# Reading a nanobody interface on ribosome-binding factor A

The target is ribosome-binding factor A from a gammaproteobacterium, a protein that helps the small ribosomal subunit mature. The site spans two helices, with neighbouring loops and strands.

Target sequence: MPKEYGRNRRVADVIQRELASLIQKYVQDAGSGLITISTIDVSPDLRNARIYVTCMGNQLAKETIINDLNELAGQFRHELAQTSTMRSVPKLDFRFDTALERANHLTSLIDSLHNEKKDGS

Starting nanobody: QVQLQESGGGLVQAGGSLRLSCAASGNTLGIVSMGWYRQAPGKERELVAGITSTGRTNYADSVKGRFTISRDNAKNTVYLQMNSLKPEDTAVYYCAVRKLTISDDPGLPNYWGQGTQVTVSS

This is the structural model for those sequences.
Amino acid sequence: MPKEYGRNRRVADVIQRELASLIQKYVQDAGSGLITISTIDVSPDLRNARIYVTCMGNQLAKETIINDLNELAGQFRHELAQTSTMRSVPKLDFRFDTALERANHLTSLIDSLHNEKKDGS
Amino acid sequence: QVQLQESGGGLVQAGGSLRLSCAASGNTLGIVSMGWYRQAPGKERELVAGITSTGRTNYADSVKGRFTISRDNAKNTVYLQMNSLKPEDTAVYYCAVRKLTISDDPGLPNYWGQGTQVTVSS
Repeated sequence: MPKEYGRNRRVADVIQRELASLIQKYVQDAGSGLITISTIDVSPDLRNARIYVTCMGNQLAKETIINDLNELAGQFRHELAQTSTMRSVPKLDFRFDTALERANHLTSLIDSLHNEKKDGS
Repeated sequence: QVQLQESGGGLVQAGGSLRLSCAASGNTLGIVSMGWYRQAPGKERELVAGITSTGRTNYADSVKGRFTISRDNAKNTVYLQMNSLKPEDTAVYYCAVRKLTISDDPGLPNYWGQGTQVTVSS
């Protein structure tokens, strides 16, 4: 258990450093806007990474930016695989870092745990 | 930073077919979608067909069922197969690319080709 927890953290740290550089390279002509990775949650099996980002700049563009990042997720994963020491790069899923997004994730996790108990009826 | 080269335009009789190609070169990192727009004389430029990097497509109602967009991701090339052409399809066709951006208009194309003429005679 401690080893698996530590592995998730190390993978998240590698992704955060290397992915931040890639995003900046892809958006290098974005003018005054900035996309910043705030938190990365890597699944226990190391196959999935949820990337929470913030964006300074145009508020109306936020949903479009997230959709575009997810359209590019395969390209980012491919680039990470070429440059990182990881044997396997997790699948990337980008989310906007808002109180609502973090709350929705937590609620979904809690609901999945409670469904097993309640469904025993 | 992205250069777009269209080809395949020309003169064709009504009911005929044409296939447009557009190859993207230069800094092609971060292309989210590619597509075709057209502009007839005296009219505004309009979307004809688009395709995202994951293969999702959309079409103008006027071309649905007649035009098919496809993409070769390895070559960063987009194709427009135009069947059952009508005189109303006569226009300059522009290849367009949308790259990830944080600017004021993140949903609009940010690179355009020079255009290729398509003329459909009756």

All structures and binding effects here are computed estimates, and only experiments could confirm them. Numbering runs sequentially along each chain, without an antibody scheme. Mutations are always in the nanobody, and each mutant is compared with the template, the best design so far.

## CDR3 and the surface around target Val27

The first mutant combines L100F, T101S and I102L, all in CDR3. Leu100 rests on the target's Val27, Asp68 and Leu72, Thr101 grazes Ala30 and Ile65, and Ile102 lies against Gly33, Leu34, Ile35 and Ile65.

The modelled interaction gets stronger, and this becomes the template. Phe100 adds target Ile35, Ile65 and Leu69 to its contacts, while Leu102 reaches Val27 and Ala30. All three new residues hydrogen-bond to the target backbone at Gln28 or Asp29. Fuller hydrophobic packing and a better-anchored loop probably contribute, though no single mutation can take the credit.

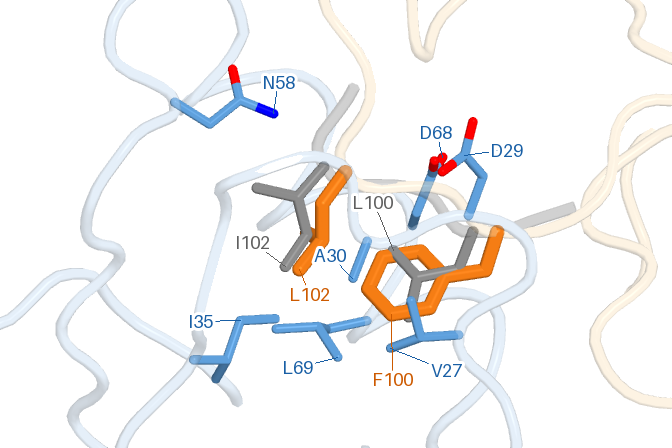
I102L and L100F near target Val27, Ile35 and Leu69, with old side chains gray, new ones orange and target residues blue. Only one of the repeated predictions is pictured each time, with dashes for its possible hydrogen bonds; the discussion ignores those that don't recur across predictions.

Next come V32P, L102T and Y111G. Val32 in CDR1 touches target Asp68, Glu71 and Leu72, Leu102 covers the Ile35 patch, and Tyr111 in CDR3 hydrogen-bonds to Gln28. The modelled interaction gets much weaker, with no reliable binding pose. Threonine offers less nonpolar surface, glycine has no side chain and proline constrains the backbone, so any could be responsible.

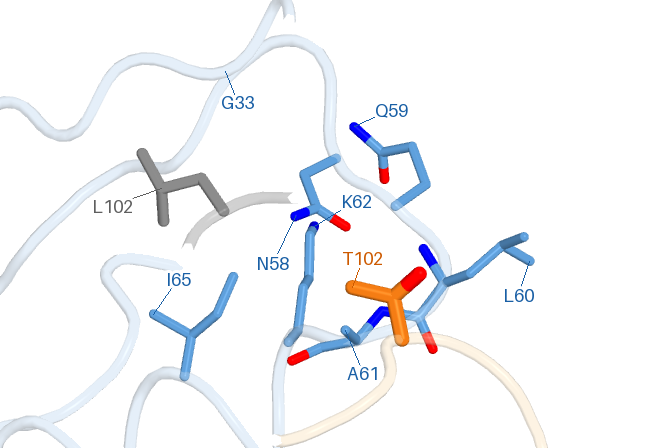
L102T overlaid on the template pose, near target Gly33, Asn58 and Ile65.

T54L, K99R and L102W change that same leucine and two polar contacts: CDR2's Thr54 bonds to target Glu71, and CDR3's Lys99 to Gln28. The result is a far weaker modelled interaction and no convincing placement. Leucine lacks threonine's hydroxyl, and tryptophan may be too bulky at 102.

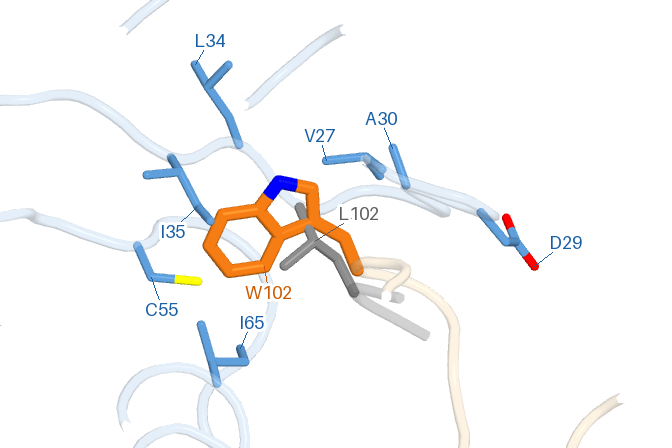
L102W overlaid on the template pose, among target Val27, Ile35 and Ile65.

With S53R, F100L and G107R, the residues replaced are CDR2's Ser53, bonded to target Glu71, the broadly packed Phe100, and CDR3's Gly107, which has no steady contact. The modelled interaction weakens and the nanobody sits differently. Arg53 forms a salt bridge with target Asp68 and contacts Ala30 and Leu60, Leu100 keeps only Asp68 and Leu72, and Arg107 finds no regular partner. The salt bridge apparently cannot offset what is lost.

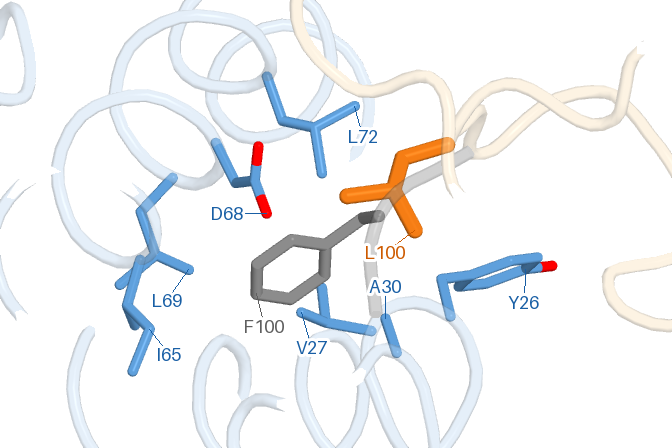
F100L beside target Val27, Asp68, Leu69 and Leu72.

F100L, S101T and L102F swap the aromatic ring along CDR3, altering both residues that flank target Val27 and the serine bonded to Asp29. This greatly weakens the modelled interaction, leaving no dependable pose. The composition is nearly unchanged, so where the ring sits seems to matter.

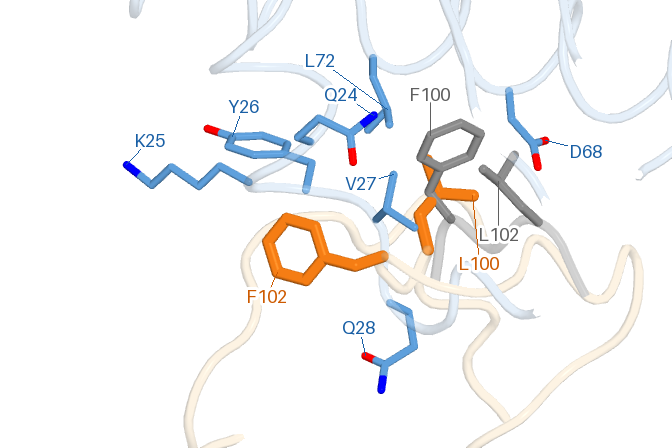
L102F and F100L overlaid on the template pose, with target Tyr26, Val27 and Leu72.

Another mutant carries L102I, S103F and Y111W. Leu102 and Ser103 both pair their backbones with target Asp29, and Tyr111 holds Gln28. The modelled interaction is much weaker, and the pose is uncertain. The starting design accommodates Ile102, so the two large rings are plausible suspects, but neither is tested alone.

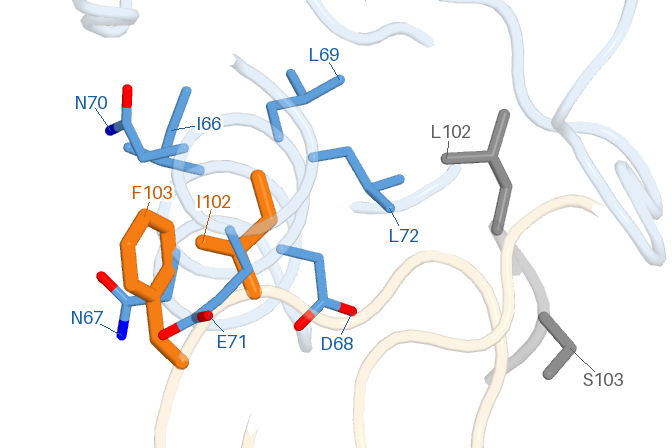
L102I and S103F overlaid on the template pose, with target Asp68, Leu69 and Leu72.

## The contacts around target Glu71 and Leu72

T54W, S103L and N110Q replace the threonine bonded to target Glu71, the serine paired with Asp29 and a CDR3 asparagine that skims Gln28. A large drop in the modelled interaction follows, without a trustworthy pose. Two small hydroxyl residues become bulky hydrophobes beside acidic groups, which is probably a poor match.

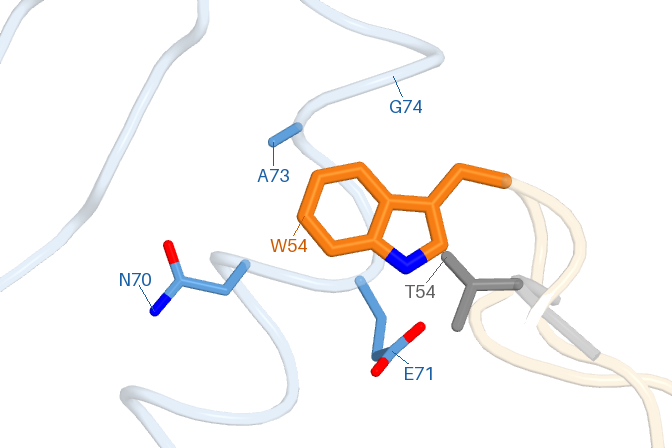
T54W near target Asn70, Glu71 and Ala73.

V32P, S53W and F100L all affect residues facing one target helix: Val32 and Phe100 share Asp68 and Leu72, and Ser53 bonds to Glu71. The modelled interaction becomes far weaker, and no clear pose emerges. Disturbing all three CDRs together may leave too little support on this helix.

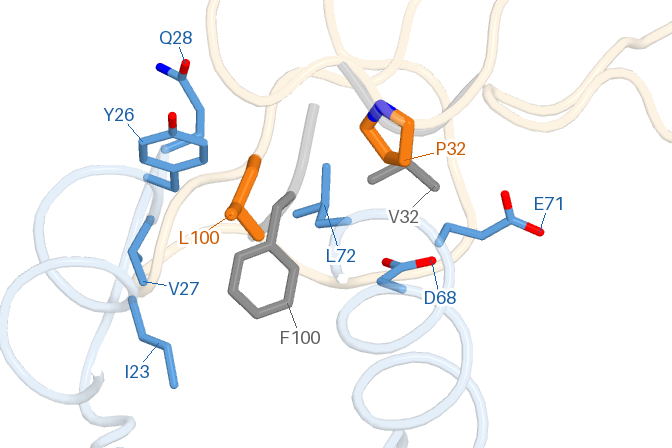
F100L and V32P overlaid on the template pose, near target Val27, Asp68 and Leu72.

V32I, S53T and Y111I enlarge the valine on target Leu72 and the serine on Glu71, and replace the tyrosine on Gln28. Here the modelled interaction gets weaker. Ile32 keeps the valine's partners, but Thr53 bonds only to the Glu71 backbone, the binder's Thr52 stops packing on Glu71, and Ile111 hardly reaches Gln28. Those lost contacts are the likely cost.

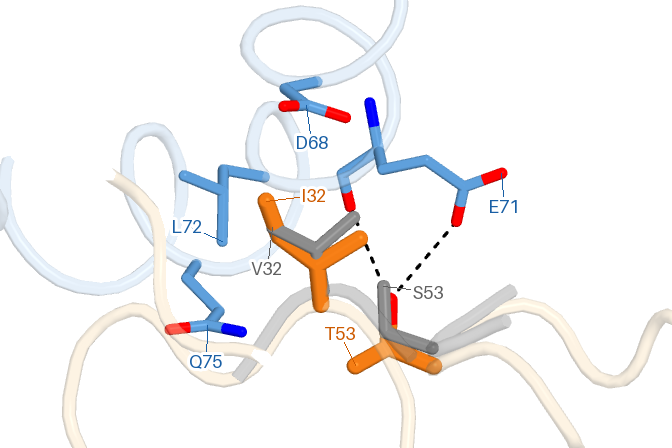
V32I and S53T facing target Asp68, Glu71, Leu72 and Gln75.

## CDR1 and its neighbours across both helices

L29F, I31V and L102Y involve the binder's Leu29, resting on target Tyr26, its Ile31, brushing Leu72, and Leu102 on the Ile35 patch. The modelled interaction weakens sharply, and the nanobody has no reliable placement. Tyrosine may crowd that patch, although the CDR1 changes cannot be excluded.

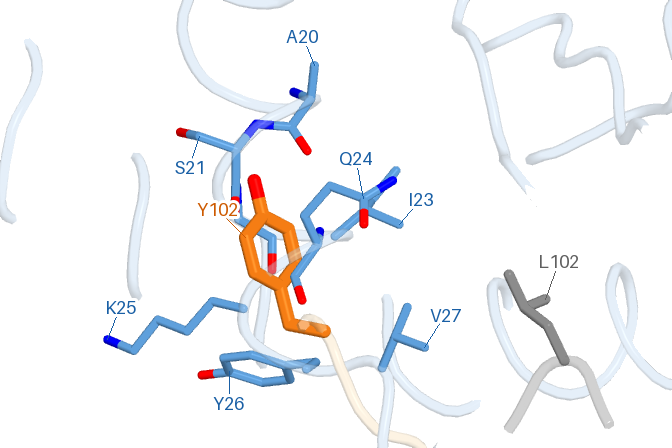
L102Y overlaid on the template pose, with target Ile23, Tyr26 and Val27.

L29K, V32L and F100W again change the leucine on target Tyr26, along with two residues on Leu72. The modelled interaction ends up much weaker, with the pose unresolved. Lysine brings positive charge near target Lys25, and tryptophan may overfill the space phenylalanine occupies.

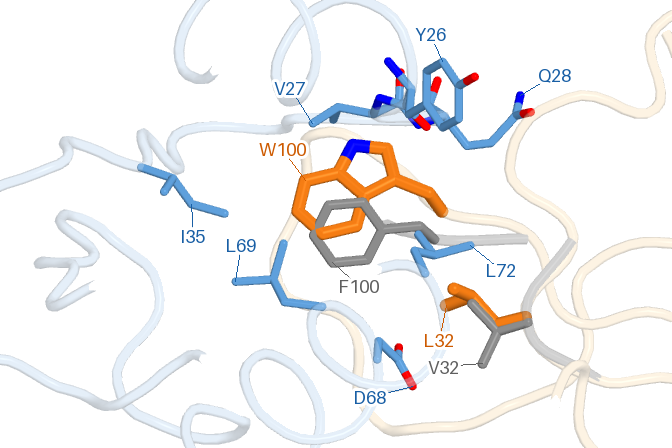
F100W and V32L overlaid on the template pose, near target Tyr26, Val27 and Leu72.

Then come V32I, S53I and G107R. Val32 touches target Asp68, Glu71 and Leu72, Ser53 hydrogen-bonds to Glu71, and Gly107 has no lasting partner.

This time the modelled interaction gets stronger, and all three are carried into a new template. Ile32 sits on target Asp68 and Leu72, Ile53 trades the hydrogen bonds for packing on Glu71 and Leu72, and Arg107 just brushes Thr64. Better nonpolar coverage of Leu72 is a reasonable explanation. V32I and G107R each appear earlier in weaker mutants, which points toward Ile53 without isolating it.

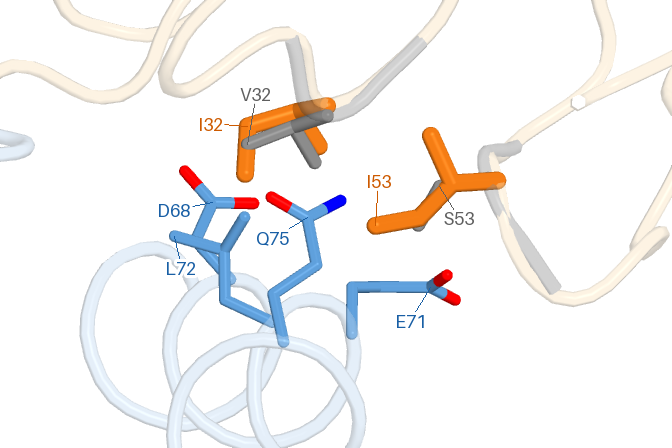
V32I and S53I beside target Asp68, Glu71, Leu72 and Gln75.

## CDR2 and the outer parts of CDR3

T52S, I53F and S103T act on Thr52, bonded to target Glu71, the neighbouring Ile53 on Glu71 and Leu72, and Ser103, now only grazing Asp29, Ser32 and Asn58. The modelled interaction weakens. Ser52 has no steady contact, Phe53 moves to target Gln75 and Thr103 meets Gln59. CDR1 gains hydrogen bonds to Asp29 and Gln75 but leaves Lys25, and the binder's Thr54 loses part of its hold on Glu71. The new contacts seem a poor exchange.

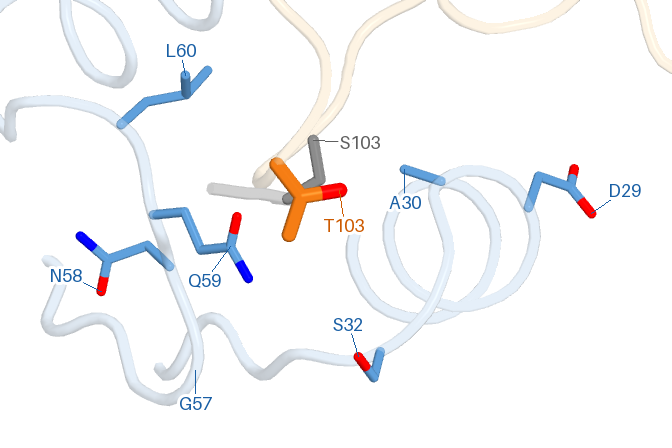
S103T near target Asp29, Ser32, Asn58 and Gln59.

F100Y, S101W and P106G all fall in CDR3. In this template, Phe100 touches target Tyr26, Val27, Asp68, Leu69 and Leu72, Ser101 bonds to Asp29, and Pro106 rests on Thr64. The modelled interaction is far weaker, with no credible pose. A buried hydroxyl at 100, bulk at 101 or a floppier loop could each explain it.

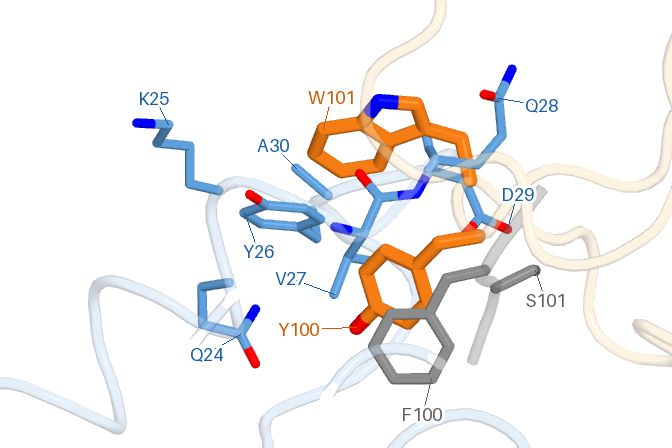
F100Y and S101W overlaid on the template pose, along target Tyr26, Val27, Gln28 and Asp29.

G30Q, I53T and R107S replace a CDR1 glycine barely reaching target Tyr26 and Leu72, the isoleucine on Glu71 and Leu72, and the arginine near Thr64. The modelled interaction gets much weaker as the pose shifts. Gln30 packs on target Tyr26 and Thr53 hydrogen-bonds to Glu71, while Ser107 has no steady partner. The binder's Leu29 lets go of Lys25, and its Lys99 of Gln28. Polar contacts at 53 apparently cannot make up for the lost packing and displacement.

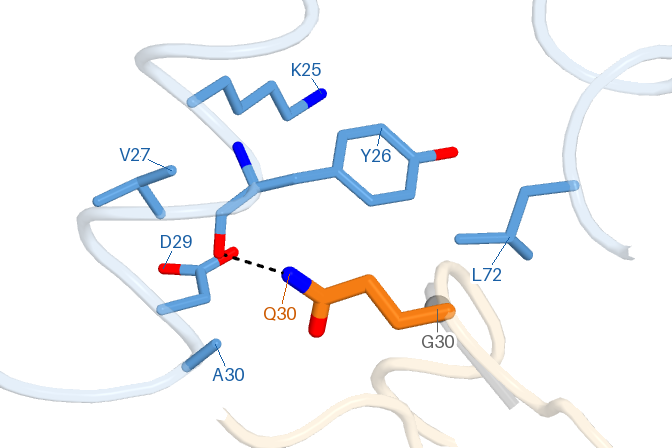
G30Q near target Lys25, Tyr26, Val27 and Leu72.

S101T, L102F and R107G change the serine on target Asp29, the arginine near Thr64, and Leu102, which now covers Val27, Gly33, Leu34, Ile35 and Ile65. The modelled interaction comes out weaker. Thr101 bonds to the Asp29 backbone, Phe102 trades Leu34 for Ala30 and a backbone bond to Asn58, and Gly107 still skims Thr64. These contacts do not clearly explain the decline.

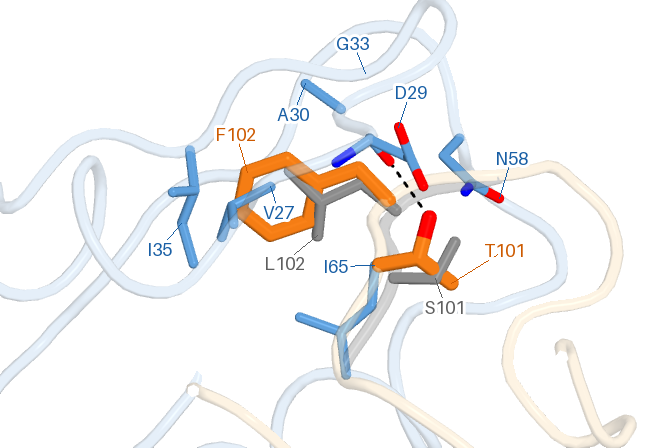
L102F and S101T among target Val27, Asp29, Ile35 and Asn58.

## The rim from target Lys25 to Glu71

L29H, T52A and T54V alter the leucine on target Lys25 and Tyr26 and both threonines bonded to Glu71. The modelled interaction falls steeply, and no pose is well supported. Valine keeps threonine's shape without its hydroxyl, and alanine also lacks one, so lost bonding to Glu71 is a likely factor, though His29 may contribute.

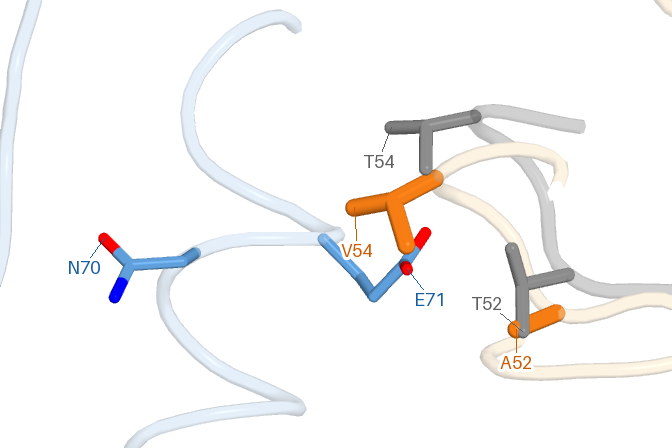
T54V and T52A overlaid on the template pose, beside target Asn70 and Glu71.

L29F, I53R and L102I replace three hydrophobic contacts, on target Lys25 and Tyr26, on Glu71 and Leu72, and on the Ile35 patch. A much weaker modelled interaction results. Phe29 spreads over target Tyr26, Val27, Gln75, Phe76 and Glu79, but Arg53 hardly engages. Ile102 gains Asp29 and Asn58 while losing Val27, Leu34 and Ile65. The binder's Lys99 also releases Gln28, and its Thr52 stops packing on Glu71. Gains at the rim seem to come at the centre's expense.

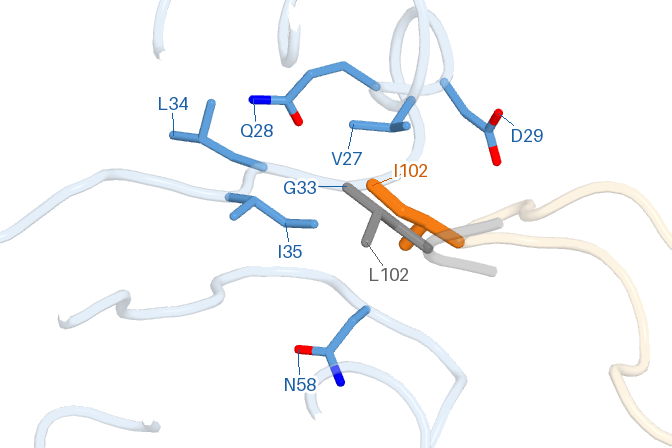
L102I near target Val27, Gly33, Ile35 and Asn58.

## What this target wants from a binder

The best design carries V32I, S53I, L100F, T101S, I102L and G107R. Its modelled interaction is much stronger than the starting one, although the predicted interface is only moderately certain.

Final nanobody: QVQLQESGGGLVQAGGSLRLSCAASGNTLGIISMGWYRQAPGKERELVAGITITGRTNYADSVKGRFTISRDNAKNTVYLQMNSLKPEDTAVYYCAVRKFSLSDDPRLPNYWGQGTQVTVSS

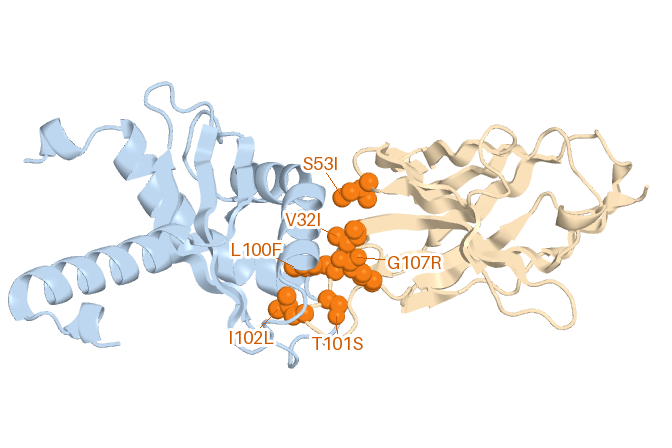
The final complex, with the target pale blue, the nanobody pale orange and side chains that differ from the start as orange spheres.

Because mutations always come in groups, individual preferences are inferences. The predictions favor a closely fitted hydrophobic centre: phenylalanine at binder position 100 against target Val27, Leu69 and Leu72, leucine at 102 on Ile35 and Ile65, and isoleucines at 32 and 53 around Leu72. Leucine at 29 covers the edge at target Lys25 and Tyr26.

Around that centre, they favor keeping specific polar partners. The binder's Thr52 and Thr54 hold target Glu71, Arg98 pairs with Asp68, Lys99 and Tyr111 hold Gln28, and Ser101 meets Asp29. Arg107 touches so little that its value is unclear.

The predictions argue against shrinking or enlarging Phe100, placing aromatics at 102, arginine or aromatics at 53, bulky hydrophobes at 103 or proline at 32, and removing the hydroxyls beside target Glu71. An extra hydrogen bond or salt bridge appears to be worth little if the central packing loosens.